# A nanobody against a molluscan FHA domain-containing protein

The target was an FHA domain-containing protein from Mollusca: MLFMGREECDIVVKSQTVDKRHAVITFDHYLDKFKIKDLSTVNGTYVNDARIHDQEYVALDHMDSLRLGYDILFEIIHTIQEWMS

The starting nanobody, numbered sequentially along its chain, was: QVQLVESGGGLVQPGGSLRLSCAASGFTFSKSQMNWYRQVPGQGLEWVTSISSRGRTLYADSVKGRFTVSRDNPKSTVSLQMNSLKPEDTGVYYCMAYEIGRVIEAHWGQGTQVTVSS

Predicted complex (target, then binder):
């Protein structure tokens, strides 16, 4: 589990539009896929410009764009896998 | 030590074009995501466009088809070609960089003024 947020997360996004604990990325070993869930945030989490529901994990692929609040981050999966290699 | 310096702003007639540049230093530019924002009079900051470290682009609906963002990694520059300019595009344009890592922090330039007026 990798937490994303403004403070004290595995991936820190220093932005006032991002909640302190904004989203969580997990790897589903059964499906061999990364997934992301919104943590009931004020400004939301978006995958490819579509807001995701805070009660569900959504697949997050290498070429997907991720938006936390108003902060758009491209290709974050590439970055995560670079750290794991 | 991070520095972003925008240039290329000015006064232009409606329908005209401008090319903005942002010169970057003090970080690993080739691993950064670059962004353009604008401050429109009487409004907050508005996201305009972003370009990933790998060259993928995304645009706000209000500028799609008129604006083109590009980057030159050897020169550590990002550019914004603005065509078919409208009075609504008037504002201060800011370059912003995300260094992509475990800590993602925005670095802002000082801005360059774009005025679209007849």
């Amino acid at each position: 589990m990798l937490f994303m947020g403004r403070e004290e997360c595995d991936i820190v996004v220093k932005s006032q539009t991002v909640d302190k604990r904004h989203a969580v990325i997990t790897f589903d070993h059964y499906l061999d896929k990364f997934k992301i869930k919104d943590l009931s945030t004020v400004n939301g989490t978006y995958v490819n410009d579509a807001r995701i529901h805070d009660q569900e994990y959504v697949a997050l692929d290498h070429m997907d764009s991720l938006r936390l609040g108003y902060d758009i981050l491209f290709e974050i999966i590439h970055t995560i896998q670079e750290w794991m290699s | 030590q991070v520095q972003l310096v925008e240039s290329g702003g000015g006064l232009v007639q409606p329908g005209g074009s401008l090319r903005l540049s942002c010169a970057a230093s003090g970080f690993t530019f080739s691993k950064s995501q670059m962004n353009w924002y604008r401050q429109v009079p009487g409004q907050g900051l508005e996201w305009v466009t972003s370009i990933s470290s790998r060259g993928r682009t995304l645009y706000a609906d209000s500028v799609k088809g008129r604006f083109t963002v590009s980057r030159d990694n050897p020169k550590s520059t990002v550019s914004l070609q603005m065509n078919s300019l409208k009075p609504e595009d008037t504002g201060v344009y800011y370059c912003m960089a995300y260094e992509i890592g475990r800590v993602i922090e925005a670095h802002w330039g000082q801005g360059t003024q774009v005025t679209v007026s007849s």

All structures and outcomes were computed rather than measured, with each effect inferred by comparing predicted interfaces.

## The CDR3 backbone pairing and its surroundings

The first mutant combined Leu58Ile and Ile104Asp. Relative to the starting design, its predicted affinity was greatly lowered. Binder Leu58 had rested on target Phe74, while binder Ile104 had lain against target Ile11, Val13 and Leu73 and paired its backbone with target Val12 and Lys14. The mutant could not be placed reliably. Burying a carboxylate among hydrophobic side chains was a plausible cost, although the mutations were not separated.

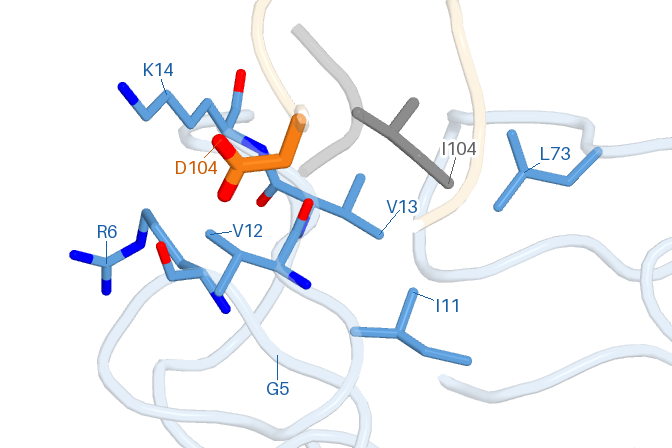
Ile104Asp is overlaid on the earlier pose, with the old side chain gray, the new one orange and target residues, including Ile11, Val13 and Leu73, blue. The close-ups each come from a single predicted structure, whose polar contacts are dashed; only those that persist from model to model count as bonds in the text.

The predicted affinity conferred by Tyr98Lys, Glu99Phe and Ala106Glu trailed far behind that of the current lead, still the starting design. Of these binder residues, only Tyr98 had made steady contact, hydrogen bonding to target Asp71 and leaning on target Leu73. No dependable binding mode emerged. Lysine might have complemented the aspartate's charge, but could not have reproduced the ring's flat surface.

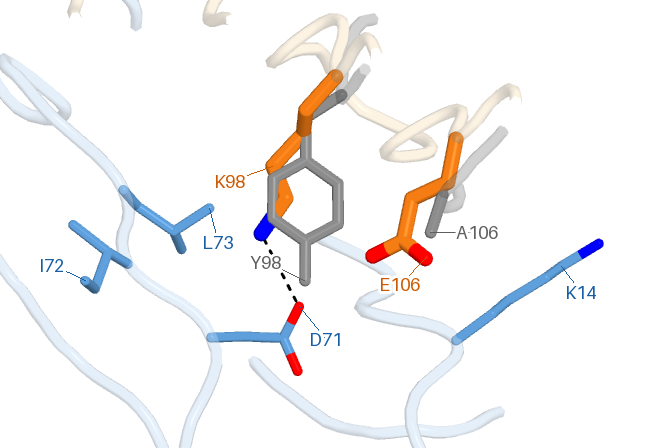
Tyr98Lys and Ala106Glu are shown with target Lys14, Asp71 and Leu73.

With the current lead as the baseline, Gln33Phe, Arg54Lys and Arg102Ile sharply lowered predicted affinity. Binder Gln33 had hydrogen bonded to the backbone of target Ile72 and Phe74, which a phenyl ring cannot do. Binder Arg54 had met target Glu75 and His78, and binder Arg102 had lain against target Trp83. The new complex was uncertain, and any of the three mutations could have contributed.

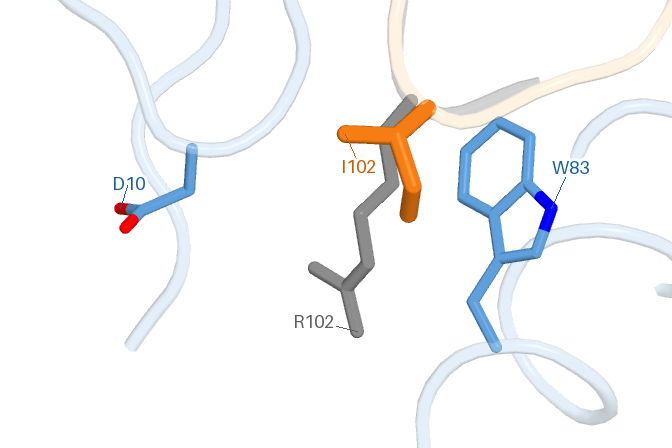
Arg102Ile is shown with target Asp10 and Trp83.

When given Glu99Ile and Ala106Thr, the binder was predicted to bind less strongly. Its residue 99 made no lasting contact before or after, while its new Thr106 hydrogen bonded to the backbone of target Lys14. Binder Arg54 gained a hydrogen bond to target His78, and binder Tyr98 reached target Ile72, but binder Glu105 stopped packing against target Lys14. These contacts did not readily explain the decline.

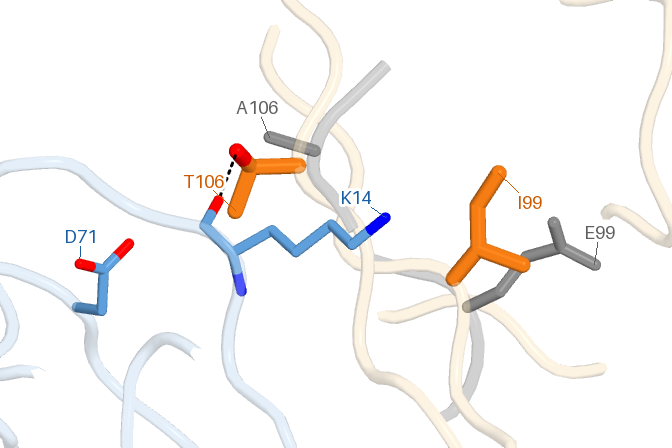
Ala106Thr and Glu99Ile are shown with target Lys14 and Asp71.

The Tyr98Ala and Val103Pro pair seemed to hurt predicted binding, and left the binder's position unsettled. Alanine removed the side chain that had reached target Asp71 and Leu73. Binder Val103 had touched target Val12 and Lys14 from between two backbone-paired residues, so proline's constrained geometry may have distorted that pairing.

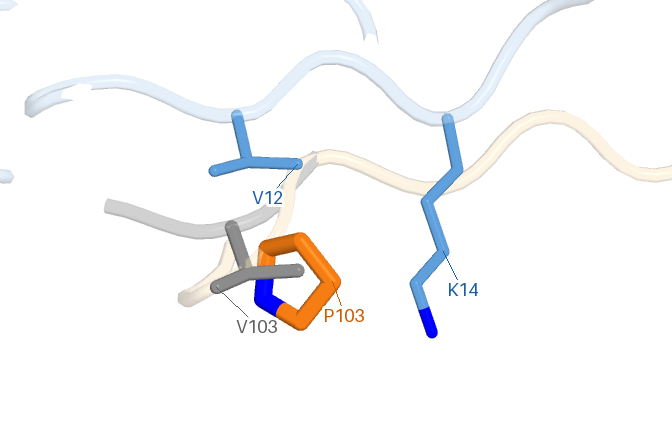
Val103Pro is shown with target Val12 and Lys14.

The next mutant carried Gly101Ile and Val103Ile. Relative to the current lead, its computed affinity was lowered. Binder Ile103 met target Val12 and Lys14 just as valine had. Binder Gly101 had grazed target Ile11 and Trp83, and its replacement grazed only Trp83. The added bulk found no new partner, but the contacts gave no clear cause for the loss.

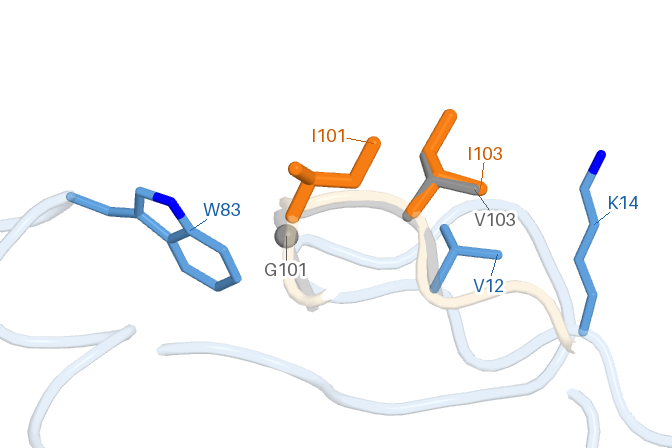
Val103Ile and Gly101Ile are shown with target Val12, Lys14 and Trp83.

The modelled affinity conferred by Tyr98Phe, Glu99Ile and Ala106Thr trailed that of the current lead, and the complex was poorly defined. Phenylalanine kept the ring but lacked the hydroxyl suited to bonding with target Asp71. Because the other two mutations had already been unfavorable as a pair, the result did not establish what that hydroxyl was worth.

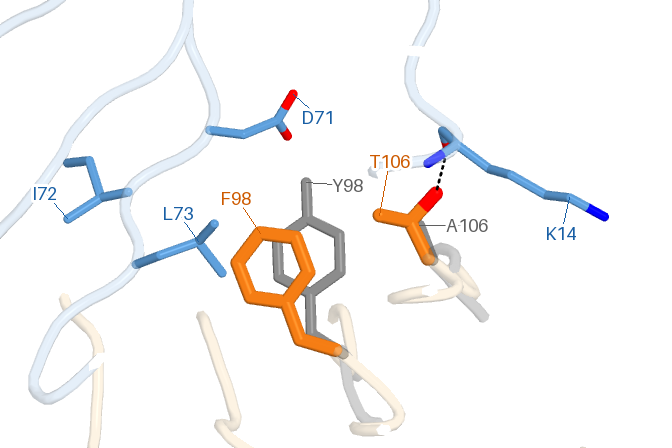
Tyr98Phe and Ala106Thr are shown with target Lys14, Asp71 and Leu73.

Against the same baseline, Tyr98Gly and Arg102Lys greatly lowered expected affinity, with no trustworthy structure to inspect. Glycine left nothing to reach target Asp71 and Leu73. Lysine preserved the charge of binder Arg102 but not its flat guanidinium group, which may have suited the ring of target Trp83.

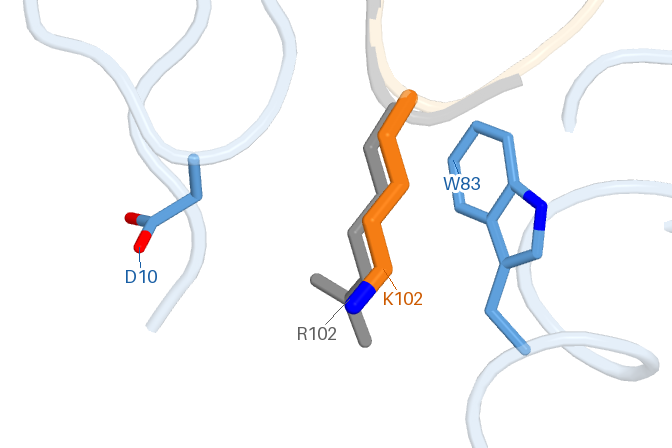
Arg102Lys is shown with target Asp10 and Trp83.

## The hydrophobic patch and nearby acidic residues

With Lys31Arg, Arg54Trp and Ile104Tyr, the binder was predicted to bind more strongly, and this mutant became the current lead. Binder Lys31 had only brushed target Glu82, whereas arginine formed a salt bridge with it. Binder Trp54 lay against target Glu75, without arginine's contact with target His78. Binder Tyr104 preserved the backbone pairing and the contacts with target Ile11, Val13 and Leu73, and also reached target Ile76.

Elsewhere, binder Ser53 gained hydrogen bonds to target Glu75, while binder Tyr98 and Ile100 lost their packing against target Asp71 and Thr79, respectively. Fuller coverage of the hydrophobic patch and the new polar bonds were both plausible benefits, but no single mutation could be credited. All three were carried forward.

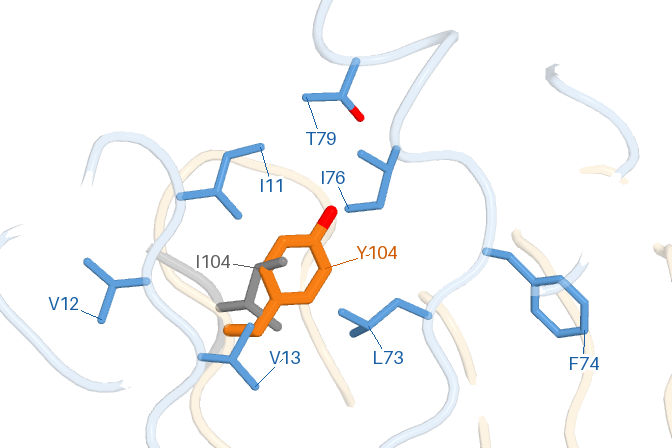
Ile104Tyr is shown with target Ile11, Val13, Leu73 and Ile76.

## CDR2 and CDR3 around target Leu73 to Glu75

The Ser52Arg and Val103Phe pair seemed to hurt predicted binding badly. Binder Ser52 had sat against target Phe74 and Glu75, and binder Val103 against target Val12 and Lys14. Although arginine offered a charge opposite to the glutamate's, both replacements were much larger and may have crowded the interface. No reliable complex was available to confirm this.

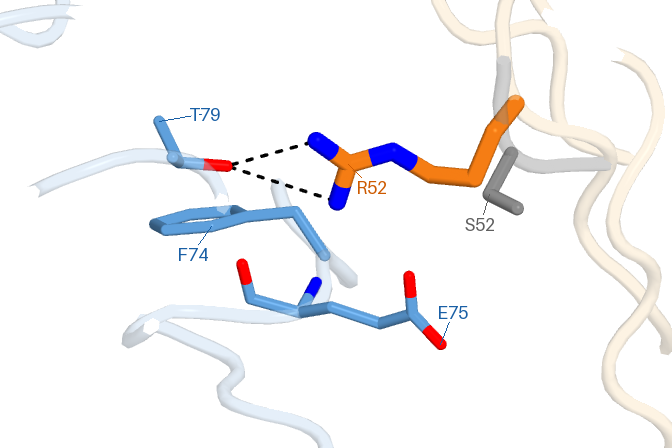
Ser52Arg is shown with target Phe74, Glu75 and Thr79.

Another mutant paired Ser52Lys with Gly101Tyr. Its predicted affinity fell far below that of the current lead, and its placement was uncertain. Lysine put a long, charged chain where serine had fitted beside target Phe74 and Glu75. Binder Gly101 had only skimmed target Thr79 and Trp83, but may have allowed a loop shape that tyrosine resisted.

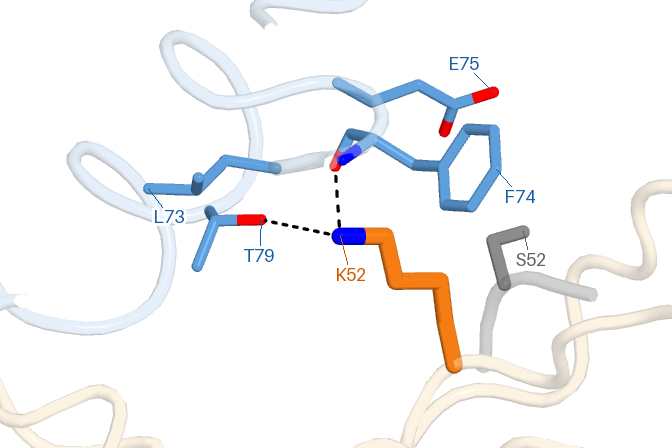
Ser52Lys is shown with target Leu73, Phe74, Glu75 and Thr79.

The computed affinity conferred by Ser52Met and Arg102Ile trailed the current lead's by a wide margin, with no convincing binding mode. Methionine is uncharged, so length was a possible fault shared with the preceding replacements of binder Ser52. However, binder Arg102, which had paired with the backbone of target Val12 and touched target Trp83, was also replaced and could have accounted for the loss.

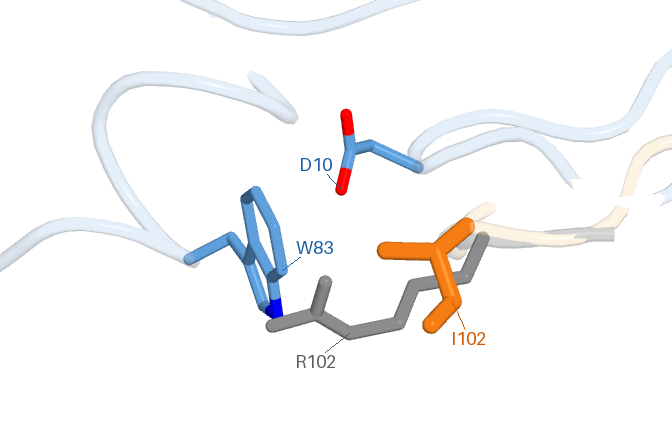
Arg102Ile is shown beside target Asp10 and Trp83.

With the current lead as the baseline, Arg56Lys, Val103Leu and Tyr104Phe steeply lowered modelled affinity. Binder Arg56 had hydrogen bonded to the backbone of target Met63 and touched target Phe74, and lysine may have fallen short. The other mutations altered the side chains facing target Val12, Lys14 and the hydrophobic patch. Each was chemically conservative, yet together they left no well-defined complex.

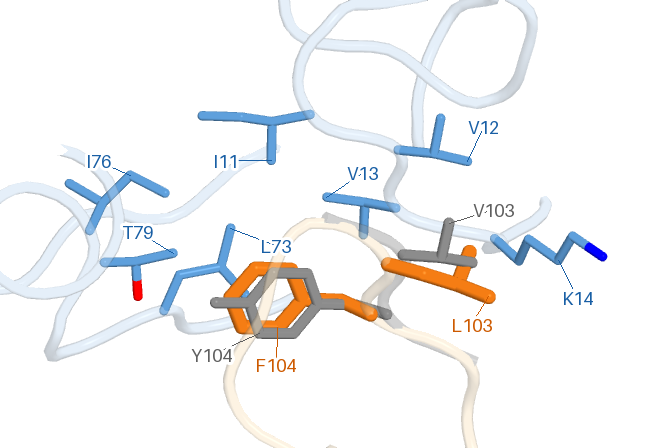
Tyr104Phe and Val103Leu are shown with target Val12, Lys14, Leu73 and Ile76.

When given Arg56Tyr, Tyr98Asn and Ile100His, the binder was expected to bind much less strongly. The original residues had contacted target Met63 and Phe74, target Asp71 and Leu73, and target Glu75, respectively. Shrinking binder Tyr98 was again a possible cause, but with both loops altered and the new arrangement uncertain, the loss could not be apportioned.

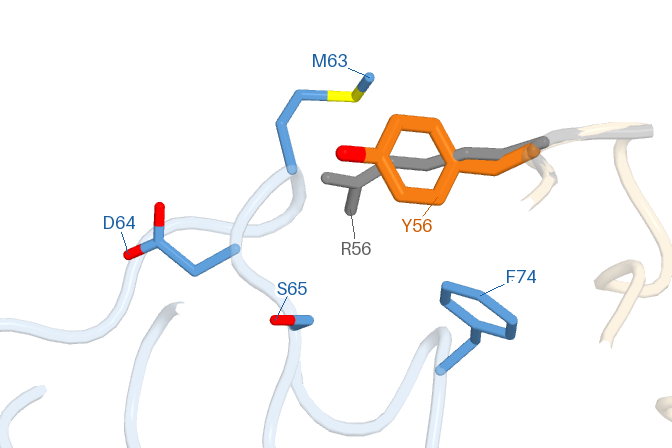
Arg56Tyr is overlaid on the earlier pose beside target Met63, Asp64, Ser65 and Phe74.

The combination of Ser52Glu, Ser53His and Tyr104Phe seemed to hurt predicted binding severely, and yielded no secure placement. The new glutamate may have repelled target Glu75, while histidine may have disrupted the hydrogen bonds from binder Ser53 to that same residue. Tyr104Phe again came with other mutations, leaving the value of the tyrosine hydroxyl unresolved.

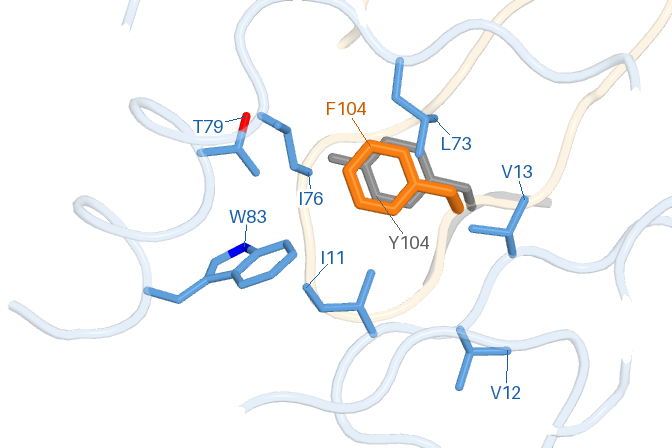
Tyr104Phe is shown with target Ile11, Val13, Leu73 and Ile76.

## The surfaces facing binder positions 104 and 58

A further mutant carried Gly101Leu and Tyr104Met. Relative to the current lead, its predicted affinity was lowered. Binder Met104 kept the backbone pairing and the contact with target Leu73, but lost target Ile11, Val13 and Ile76. Binder Leu101 merely brushed target Trp83. Binder Tyr98 and Ile100 regained packing against target Asp71 and Thr79, apparently too little to offset the thinner coverage of the patch.

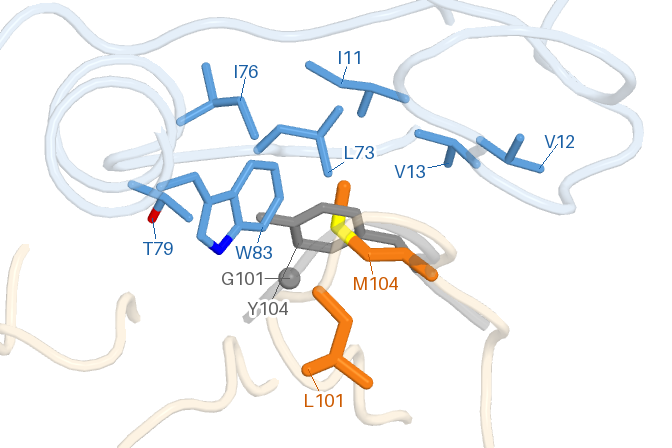
Tyr104Met and Gly101Leu are shown with target Ile11, Leu73, Ile76 and Trp83.

The predicted affinity conferred by Ser52Thr and Leu58Tyr far exceeded that of the current lead, and both mutations were carried forward. Binder Leu58 had been touching target Ile72 in that lead. Tyrosine instead lay against target Phe74 and hydrogen bonded to the backbone of target Met63, as binder Arg56 gave up both of those roles. Binder Thr52 kept serine's contact with target Glu75 but not with Phe74.

Binder Trp47, Tyr98 and Ile100 gained packing against target Phe74, Asp71 and Thr79, respectively, although binder Glu105 lost its salt bridge to target Lys14. An aromatic ring with a polar tip plausibly suited the space between target Phe74 and Met63, but its contribution was not separated from the threonine's.

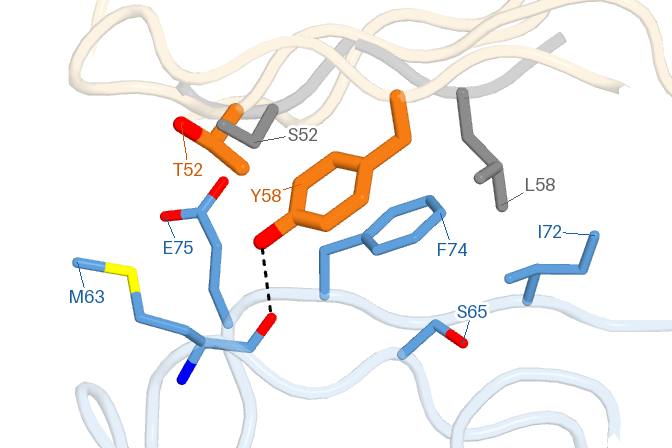
Leu58Tyr and Ser52Thr are shown with target Met63, Ile72, Phe74 and Glu75.

With this new lead as the baseline, the reversions Thr52Ser, Tyr58Leu and Tyr104Ile greatly lowered predicted affinity. Binder Leu58 only grazed target Ser65 and Ile72, and binder Ile104 no longer reached target Ile11 or Ile76. Binder Ser52 and Arg56 recovered their earlier contacts, but binder Arg31 lost its salt bridge and binder Trp47 left target Phe74. The result supported the three replaced residues as a group, without ranking them.

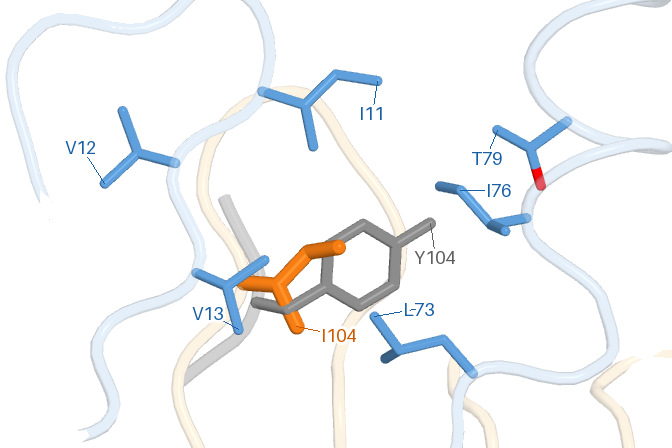
Tyr104Ile is shown with target Ile11, Val13, Leu73 and Ile76.

## The interface as a whole

The best design overall carried Lys31Arg, Ser52Thr, Arg54Trp, Leu58Tyr and Ile104Tyr. It had a confidently modelled interface and was predicted to bind far more strongly than the starting nanobody.

Its sequence was: QVQLVESGGGLVQPGGSLRLSCAASGFTFSRSQMNWYRQVPGQGLEWVTSITSWGRTYYADSVKGRFTVSRDNPKSTVSLQMNSLKPEDTGVYYCMAYEIGRVYEAHWGQGTQVTVSS

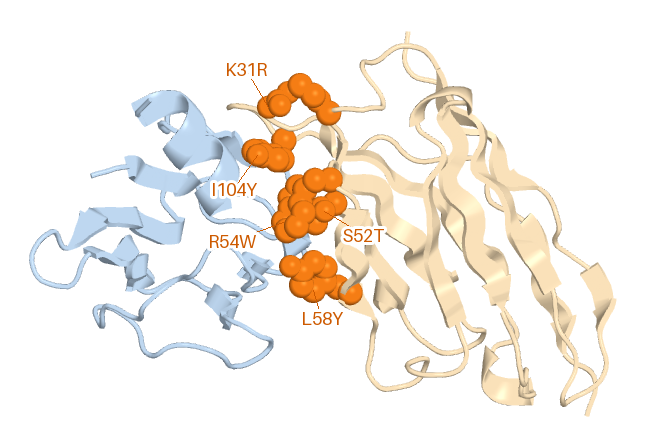
The final complex is shown with the target pale blue, the binder pale orange and the side chains that differ from the start as orange spheres.

The predictions favored a CDR3 whose residues 102 and 104 paired with the target backbone at Val12 and Lys14, with a large aromatic side chain, binder Tyr104, covering target Ile11, Val13, Leu73 and Ile76. Binder Tyr98 at target Asp71, binder Arg102 at target Trp83, and the binder's compact Gly101 and Val103 were all retained.

Around target Phe74, the favored binder offered the aromatic rings of Trp47 and Tyr58, with its Gln33 and Tyr58 hydrogen bonding to the target backbone. Small polar residues at binder positions 52 and 53 met target Glu75, binder Trp54 now rested on target His78, and a positive charge at binder position 31 matched target Glu82.

The predictions disfavored mutants with long side chains at binder position 52, added bulk at 101 or 103, proline at 103, a carboxylate at 104, or any tested replacement of Arg56, Tyr98 or Arg102. Because every mutant combined mutations, these preferences applied most firmly to the combinations tried.